Client: Which surface does my nanobody cover on this target, a Cytophagales sequence listed as thymidylate synthase and possibly just one domain of it?

Target: MSSPENIKYQLSPRLVASDVAGETVILDYEAGKYFGLEGVGGFVWSLIQKKGPVSLADLCGEVMVEYDVDEGTCMDDLQALMTNLKENGLIEVSS

Starting nanobody: EVQLVESGGGVVQPGGSLRLSCVASRIPLRNNPVAWYRQTPGNQRDWLATIGALDFYNYADSVKGRFTVSRDNAKNTVYLQMNSLRPEDTALYYCRDNNYGYWGQGTLVTVSS

Co-folded model of the target and the binder:
């Protein structure tokens, strides 16, 4: 059984992403779908790209350095984002 | 009682714009993905766009570049900005929250000359 602190996130391997006019645009060419992230979400995506596999706690620590947000809100928002990204096949989860 | 309520529908000429709203009561939309769908008579609902946590978004190919989703957490509201409207965009538009699965009652958009 995996505990929450052992869960790591990394980008799915077959995506194409680029920064276009200040937003991260992600193409899933097999599904023919475009996704986007701006602001904090875009920053988080770049952290996963650069440092993945990475834990939620590590992501939260990095976000709190750059943004004025309390830890509880940060963890809740990040968990929700990871759930959204995983459900759309954009990240993979390991423990 | 949980409710999602769409508004902003109406009659517009081709090439025009409309902004739809989806306001939720009794459930927060923060970190709750909200999707927009549309439906014409006799057909299944077609997914159009979703906005999720930290403004994560995706669009169907048919509306990319013309429709934009956004959210205002203070008003517990999600918007669909529709530009460059075409007659084939005529439909009943619904919002749906992903976490709980509630649907709104829909708002009618008619695009005709």
């Amino acid at each position: 059984m995996s505990s929450p602190e052992n869960i790591k996130y990394q980008l799915s391997p077959r995506l194409v992403a680029s920064d276009v006019a200040g937003e991260t645009v992600i193409l899933d060419y097999e599904a023919g779908k475009y996704f986007g992230l701006e602001g904090v979400g875009g920053f988080v995506w770049s952290l996963i790209q650069k440092k993945g596999p990475v834990s939620l706690a590590d992501l939260c620590g990095e976000v709190m350095v750059e943004y004025d947000v309390d830890e509880g809100t940060c963890m809740d928002d990040l968990q929700a984002l990871m759930t959204n990204l995983k459900e759309n096949g954009l990240i993979e989860v390991s423990s | 009682e949980v409710q999602l309520v769409e508004s902003g529908g109406g009659v517009v000429q081709p090439g025009g714009s409309l902004r739809l709203s989806c306001v939720a009561s009794r459930i927060p939309l923060r970190n709750n993905p909200v999707a927009w769908y549309r439906q014409t008579p006799g057909n299944q609902r077609d997914w159009l766009a979703t906005i999720g946590a930290l403004d994560f978004y995706n669009y169907a190919d048919s509306v990319k570049g013309r429709f934009t989703v956004s959210r205002d957490n203070a008003k517990n509201t999600v918007y669909l900005q529709m530009n460059s409207l075409r007659p084939e965009d005529t439909a009943l538009y619904y919002c749906r929250d992903n976490n709980y699965g509630y649907w709104g009652q829909g708002t009618l958009v008619t695009v005709s000359s």

Consultant: It covers the strand residues around Y34, F35 and G36, and the neighboring helix face from D77 to N88. The binder reaches them mostly through CDR2, with CDR1 beside target D77. Numbering is sequential along each chain, with no antibody scheme. All structures and outcomes here are computed, with no experimental check.

Client: The first step is Y57N, in the binder's CDR2. How does it fare?

Consultant: It is predicted to bind far worse than the start. Y57 hydrogen-bonds to target E23, lies against F35 and G36, and pairs its backbone with G36. The variant has no reliable placement, so I can only infer that asparagine is too short to replace those side-chain contacts.

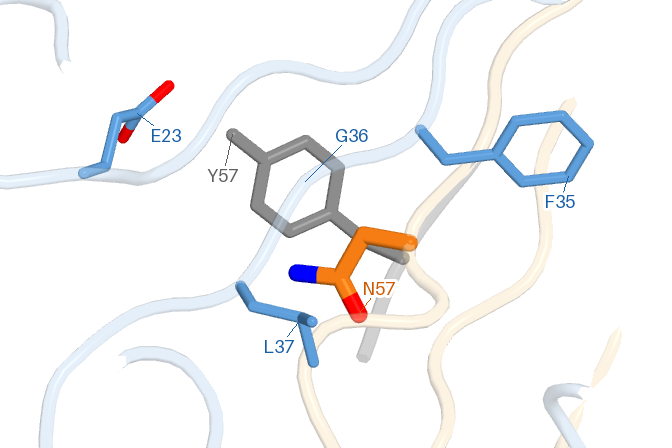
Y57N laid onto the earlier pose near target E23, F35, G36 and L37, with the old side chain gray, the new one orange and target residues blue. Dashes in these pictures mark polar contacts in a single prediction; only those that persist from model to model count as bonds in the text.

Client: What about N31T+Y57R?

Consultant: The predicted effect is negative. Binder N31, in CDR1, normally hydrogen-bonds to target D77 and touches A80, so both swaps disturb existing contacts. Arginine might seem suited to acidic E23, but the pose is uncertain and neither swap can be blamed separately.

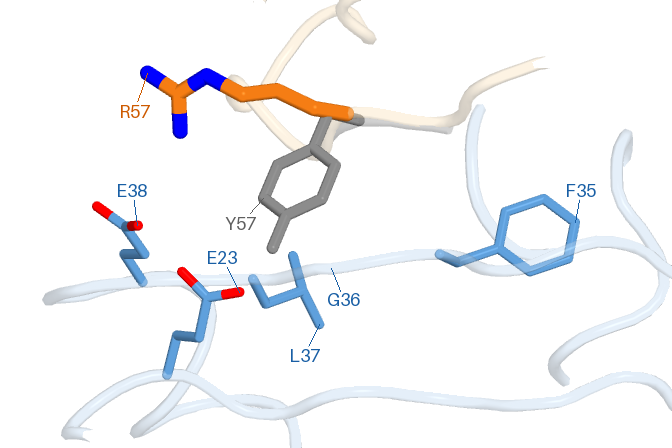
Y57R laid onto the earlier pose, beside target E23, G36 and E38.

Client: And Y57I?

Consultant: Predicted binding is much worse, again without a dependable pose. Isoleucine has no polar tip to offer target E23, and its branching near the backbone may fit poorly beside G36.

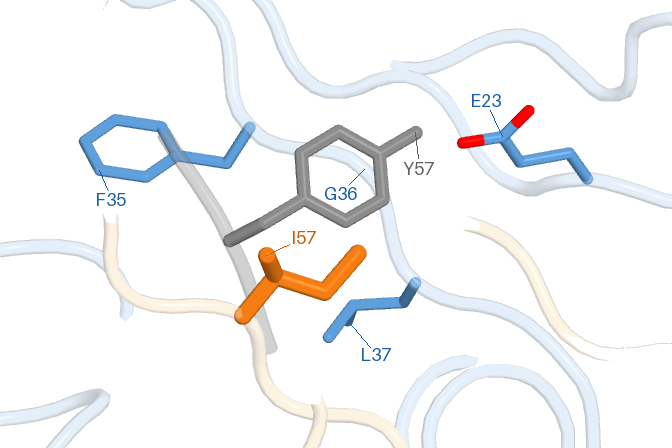
Y57I with target E23, F35, G36 and L37.

Client: How does N31D do?

Consultant: The predicted effect is strongly negative, and the binder cannot be placed with confidence. Aspartate keeps asparagine's shape but turns a hydrogen-bond donor into a negative charge facing target D77, with D76 nearby. Repulsion is a plausible cause.

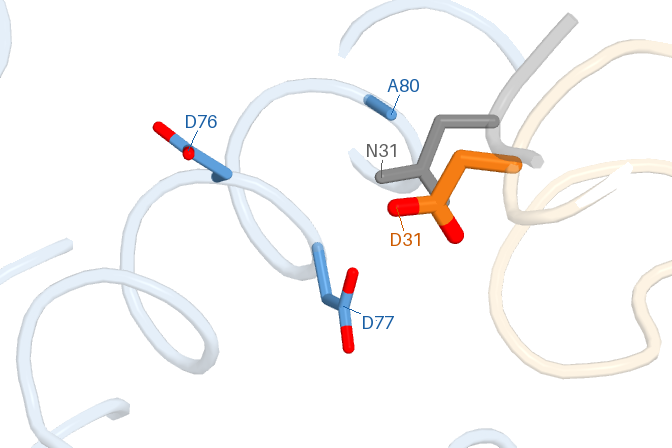
N31D near target D76, D77 and A80.

Client: What happens with G52M, in CDR2?

Consultant: This is predicted to bind better and becomes the running best. Glycine only grazes target N84, while methionine rests against it, probably filling unused space. Nearby, binder Y57 gains target L37 and E38 but loses F35, and binder L54 loses G41.

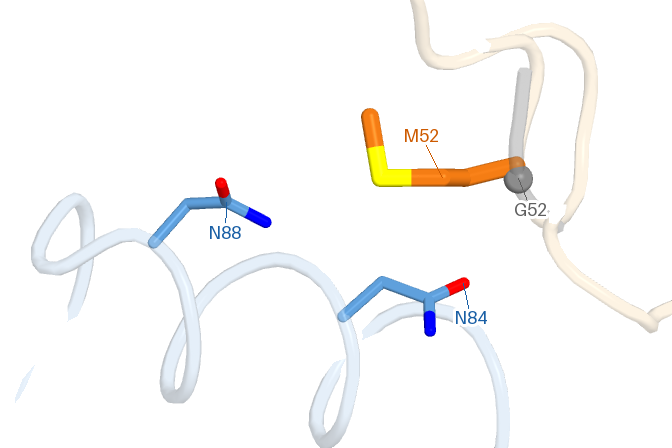
G52M beside target N84 and N88.

Client: On that background, F56L+N58A?

Consultant: The predicted effect is positive, so both CDR2 swaps join the running best. Leucine keeps phenylalanine's contacts with target F35, L37, L81, N84 and L85, a largely hydrophobic pocket, while giving up N88 and L90. Alanine still touches F35.

Binder Y57 loses L37 and E38, but binder Y59 now pairs its backbone with target Y34, and binder W47 and D61 reach target K33 and G32, respectively. Smaller side chains may let the binder settle along the strand, though neither swap is isolated.

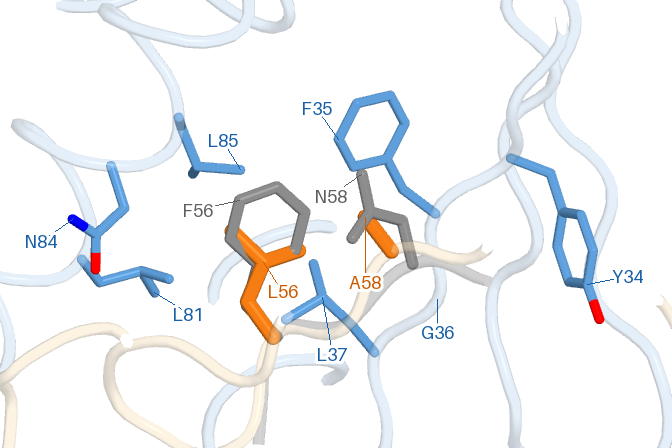
F56L+N58A among target Y34, F35, L37, L81, N84 and L85.

Client: Next is P33R+N98L, in the binder's CDR1 and CDR3.

Consultant: That pair is predicted to bind worse. Proline only brushes target N84, and arginine brushes N84 and E87 without forming a salt bridge. Position 98 has no lasting target contact either way. The contacts don't explain the loss, though proline may help shape CDR1.

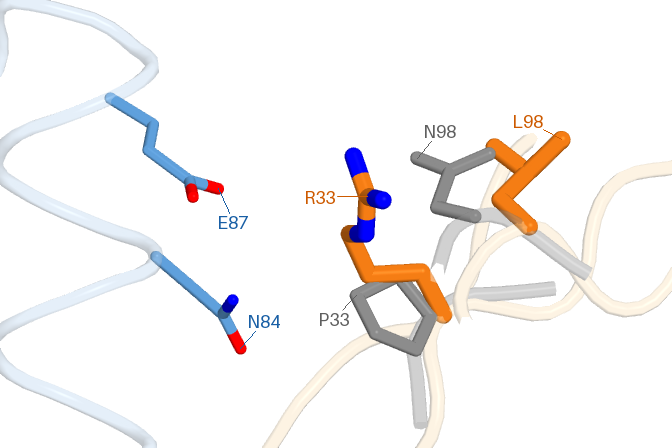
P33R+N98L, with target N84 and E87.

Client: And P33Y+A58V?

Consultant: Here the predicted effect is heavily negative. Tyrosine makes only glancing contact with target N84 and E87. Valine keeps target F35 and adds K33, but binder D61 loses target G32. Extra bulk at 58 might lift the binder off the strand, or the missing proline might be responsible.

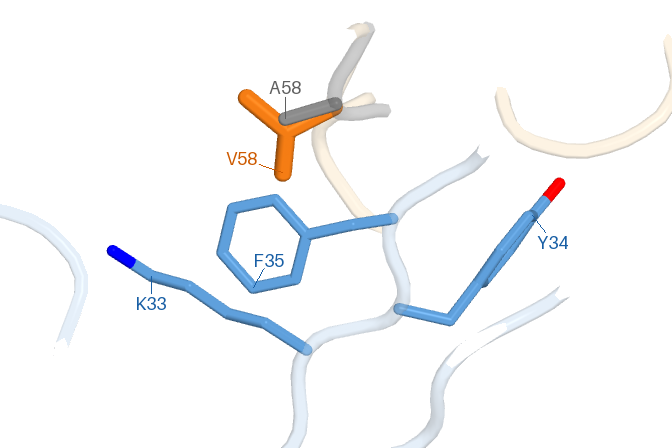
A58V beside target K33, Y34 and F35.

Client: What do you expect from L29V+V34I+Y57K in the binder?

Consultant: The trio is predicted to bind better, and all of it enters the running best. The CDR1 positions, 29 and 34, have no persistent target contact before or after. Lysine retains the backbone bond to target G36 but loses tyrosine's E23 hydrogen bond and its packing against G36. Its charge may suit nearby E23 and E38, yet these contacts don't account for the gain, and the CDR1 swaps could contribute.

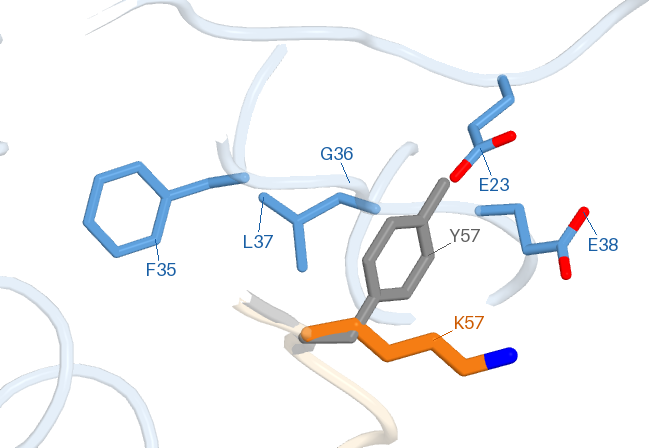
Y57K near target E23, G36 and E38.

Client: Then A53Y+L56Y+K57S?

Consultant: Predicted binding is far worse, with no trustworthy pose. Binder A53 sits against target A80 and L81 and bonds to N84 through its backbone, while L56 occupies the pocket. Tyrosines could crowd both places, and serine removes the charge at 57. Their separate effects are unknown.

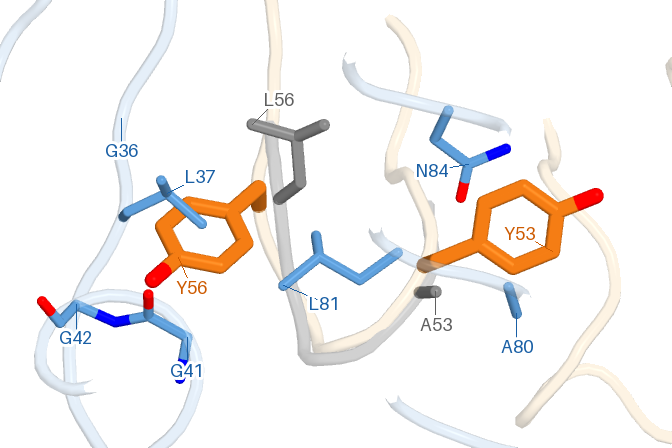
A53Y and L56Y laid onto the earlier pose, near target L37, A80, L81 and N84.

Client: How about L56I alone?

Consultant: Its predicted effect is sharply negative, and the binder adopts a different pose. Leucine touches target F35, L37, L81, N84 and L85, whereas isoleucine keeps only L81 and meets V40 and G41. The two are isomers, which suggests that the pocket is sensitive to where a side chain branches.

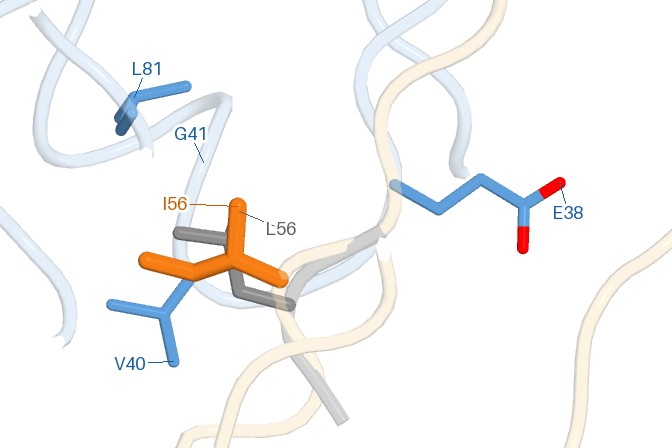
L56I with the old binder laid onto the new pose, near target E38, V40, G41 and L81.

Client: And L56R?

Consultant: It is predicted to bind much worse, and no convincing pose emerges. Arginine would put a long, charged side chain among target L37, L81 and L85, where burying a charge is probably costly.

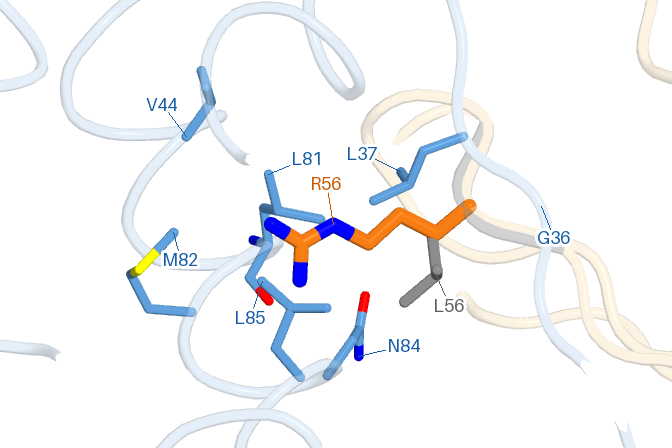
L56R laid onto the earlier pose, among target L37, V44, L81 and L85.

Client: What does Y59L do, further along CDR2?

Consultant: The predicted effect is positive, making this the running best. Leucine preserves both the backbone bond and the packing with target Y34, so the ring appears dispensable. Binder D61 also gains contact with target K33, perhaps because the smaller neighbor allows a closer fit.

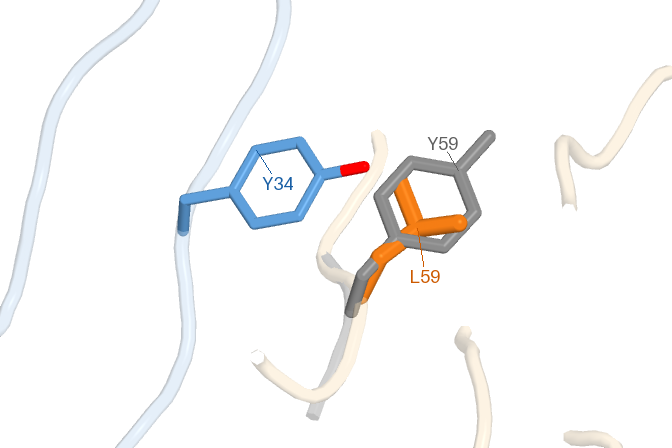
Y59L beside target Y34.

Client: Suppose we restore the original residue with L56F.

Consultant: The variant is predicted to bind far worse, and its placement is unreliable. Phenylalanine occupied this pocket in the starting design, so the ring can fit. I infer that the intervening swaps favor an arrangement suited to leucine's fit against target F35, L37, L81 and L85.

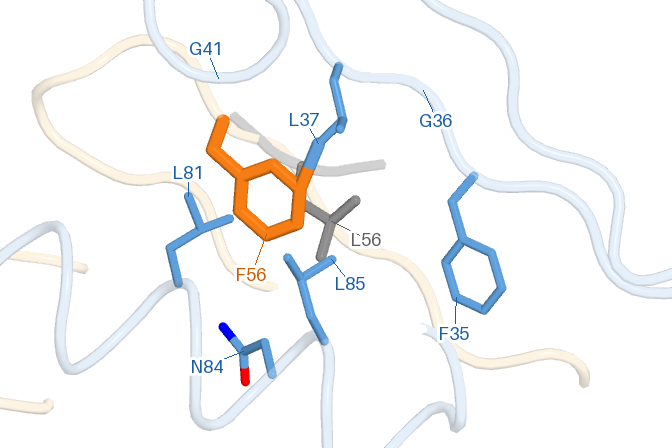
L56F among target F35, L37, L81, N84 and L85.

Client: What about N31K+A53V?

Consultant: Together they have a negative predicted effect. Lysine forms a salt bridge with target D76 but gives up asparagine's D77 hydrogen bond and A80 contact. Valine still touches A80 and L81, yet the backbone bond to N84 disappears, perhaps because the larger side chain holds the loop away. Either loss could outweigh the new bridge.

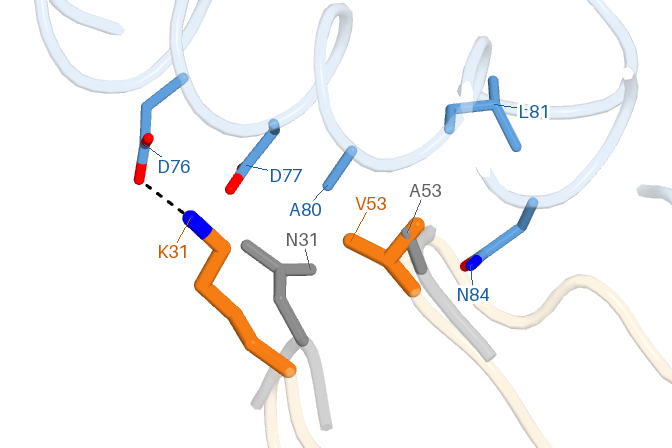
N31K+A53V with target D76, D77, A80, L81 and N84.

Client: And K57I?

Consultant: Predicted binding becomes much worse, with no settled pose. In the current running best, binder K57 is modelled with salt bridges to target E23 and E38, alongside its backbone bond to G36. Isoleucine cannot form those bridges. It also fared poorly in place of tyrosine, suggesting a need for reach and a polar tip.

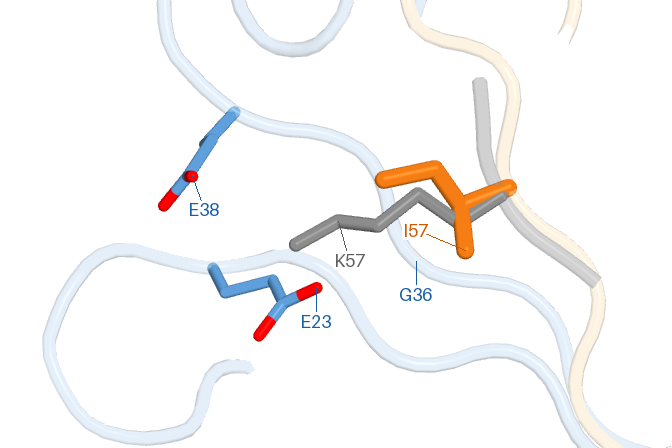
K57I laid onto the earlier pose, beside target E23, G36 and E38.

Client: How does L54N+K57H+L59G fare?

Consultant: The predicted effect is strongly negative. Asparagine trades leucine's packing against target V40, D77 and L81 for a hydrogen bond to the D77 backbone. Histidine hydrogen-bonds to E23 and lies against G36, but the salt bridges go. Glycine no longer rests against target Y34. The backbone bonds at 57 and 59 survive, so they seem insufficient without the side-chain contacts, though no single swap can take the blame.

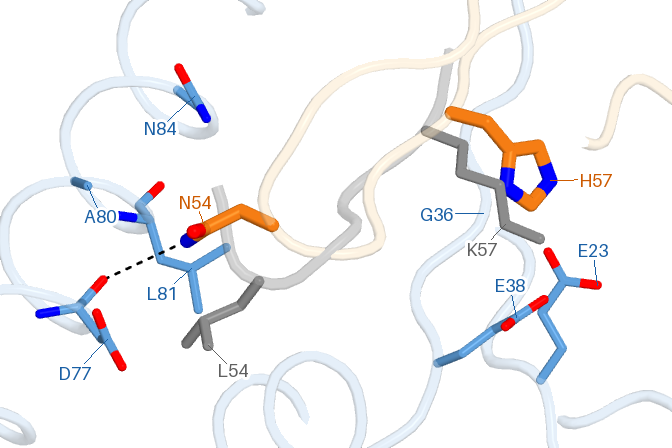
L54N and K57H with target E23, G36, E38, D77 and L81.

Client: Which design comes out best overall?

Consultant: The running best from the Y59L step, carrying L29V+V34I+G52M+F56L+Y57K+N58A+Y59L. It is predicted to bind far better than the start, and its modelled interface is confident.

Final nanobody: EVQLVESGGGVVQPGGSLRLSCVASRIPVRNNPIAWYRQTPGNQRDWLATIMALDLKALADSVKGRFTVSRDNAKNTVYLQMNSLRPEDTALYYCRDNNYGYWGQGTLVTVSS

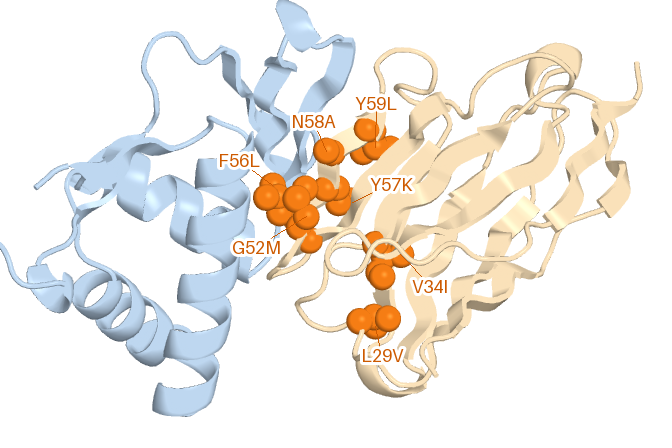
The final complex, with the target pale blue, the binder pale orange and side chains that differ from the start as orange spheres.

Client: So what does this target want from a binder?

Consultant: The predictions favor a CDR2 that fills the hydrophobic patch and runs along the strand. On the helix side, that means leucine at binder 56 in the pocket around target F35, L37, L81 and L85, leucine at 54 against V40 and L81, and methionine at 52 against N84. Small alanine at 53 goes with keeping the backbone bond to N84.

Along the strand, binder 57, 59 and 61 make backbone bonds to target G36, Y34 and G32. The favored side chains are lysine at 57, reaching E23 and E38, alanine at 58 against F35, and leucine at 59 against Y34. Binder W47 and K64 add framework contacts with target K33 and Y34. In CDR1, binder R30 supplies a salt bridge and N31 a hydrogen bond to target D77.

The predictions argue against aspartate at binder 31, asparagine or isoleucine at 57, and isoleucine, arginine or, in the final background, phenylalanine at 56. More tentatively, since these swaps came only in combination, they favor keeping binder P33, avoiding extra bulk at 53 and 58, and preserving the hydrophobic side chains at 54 and 59.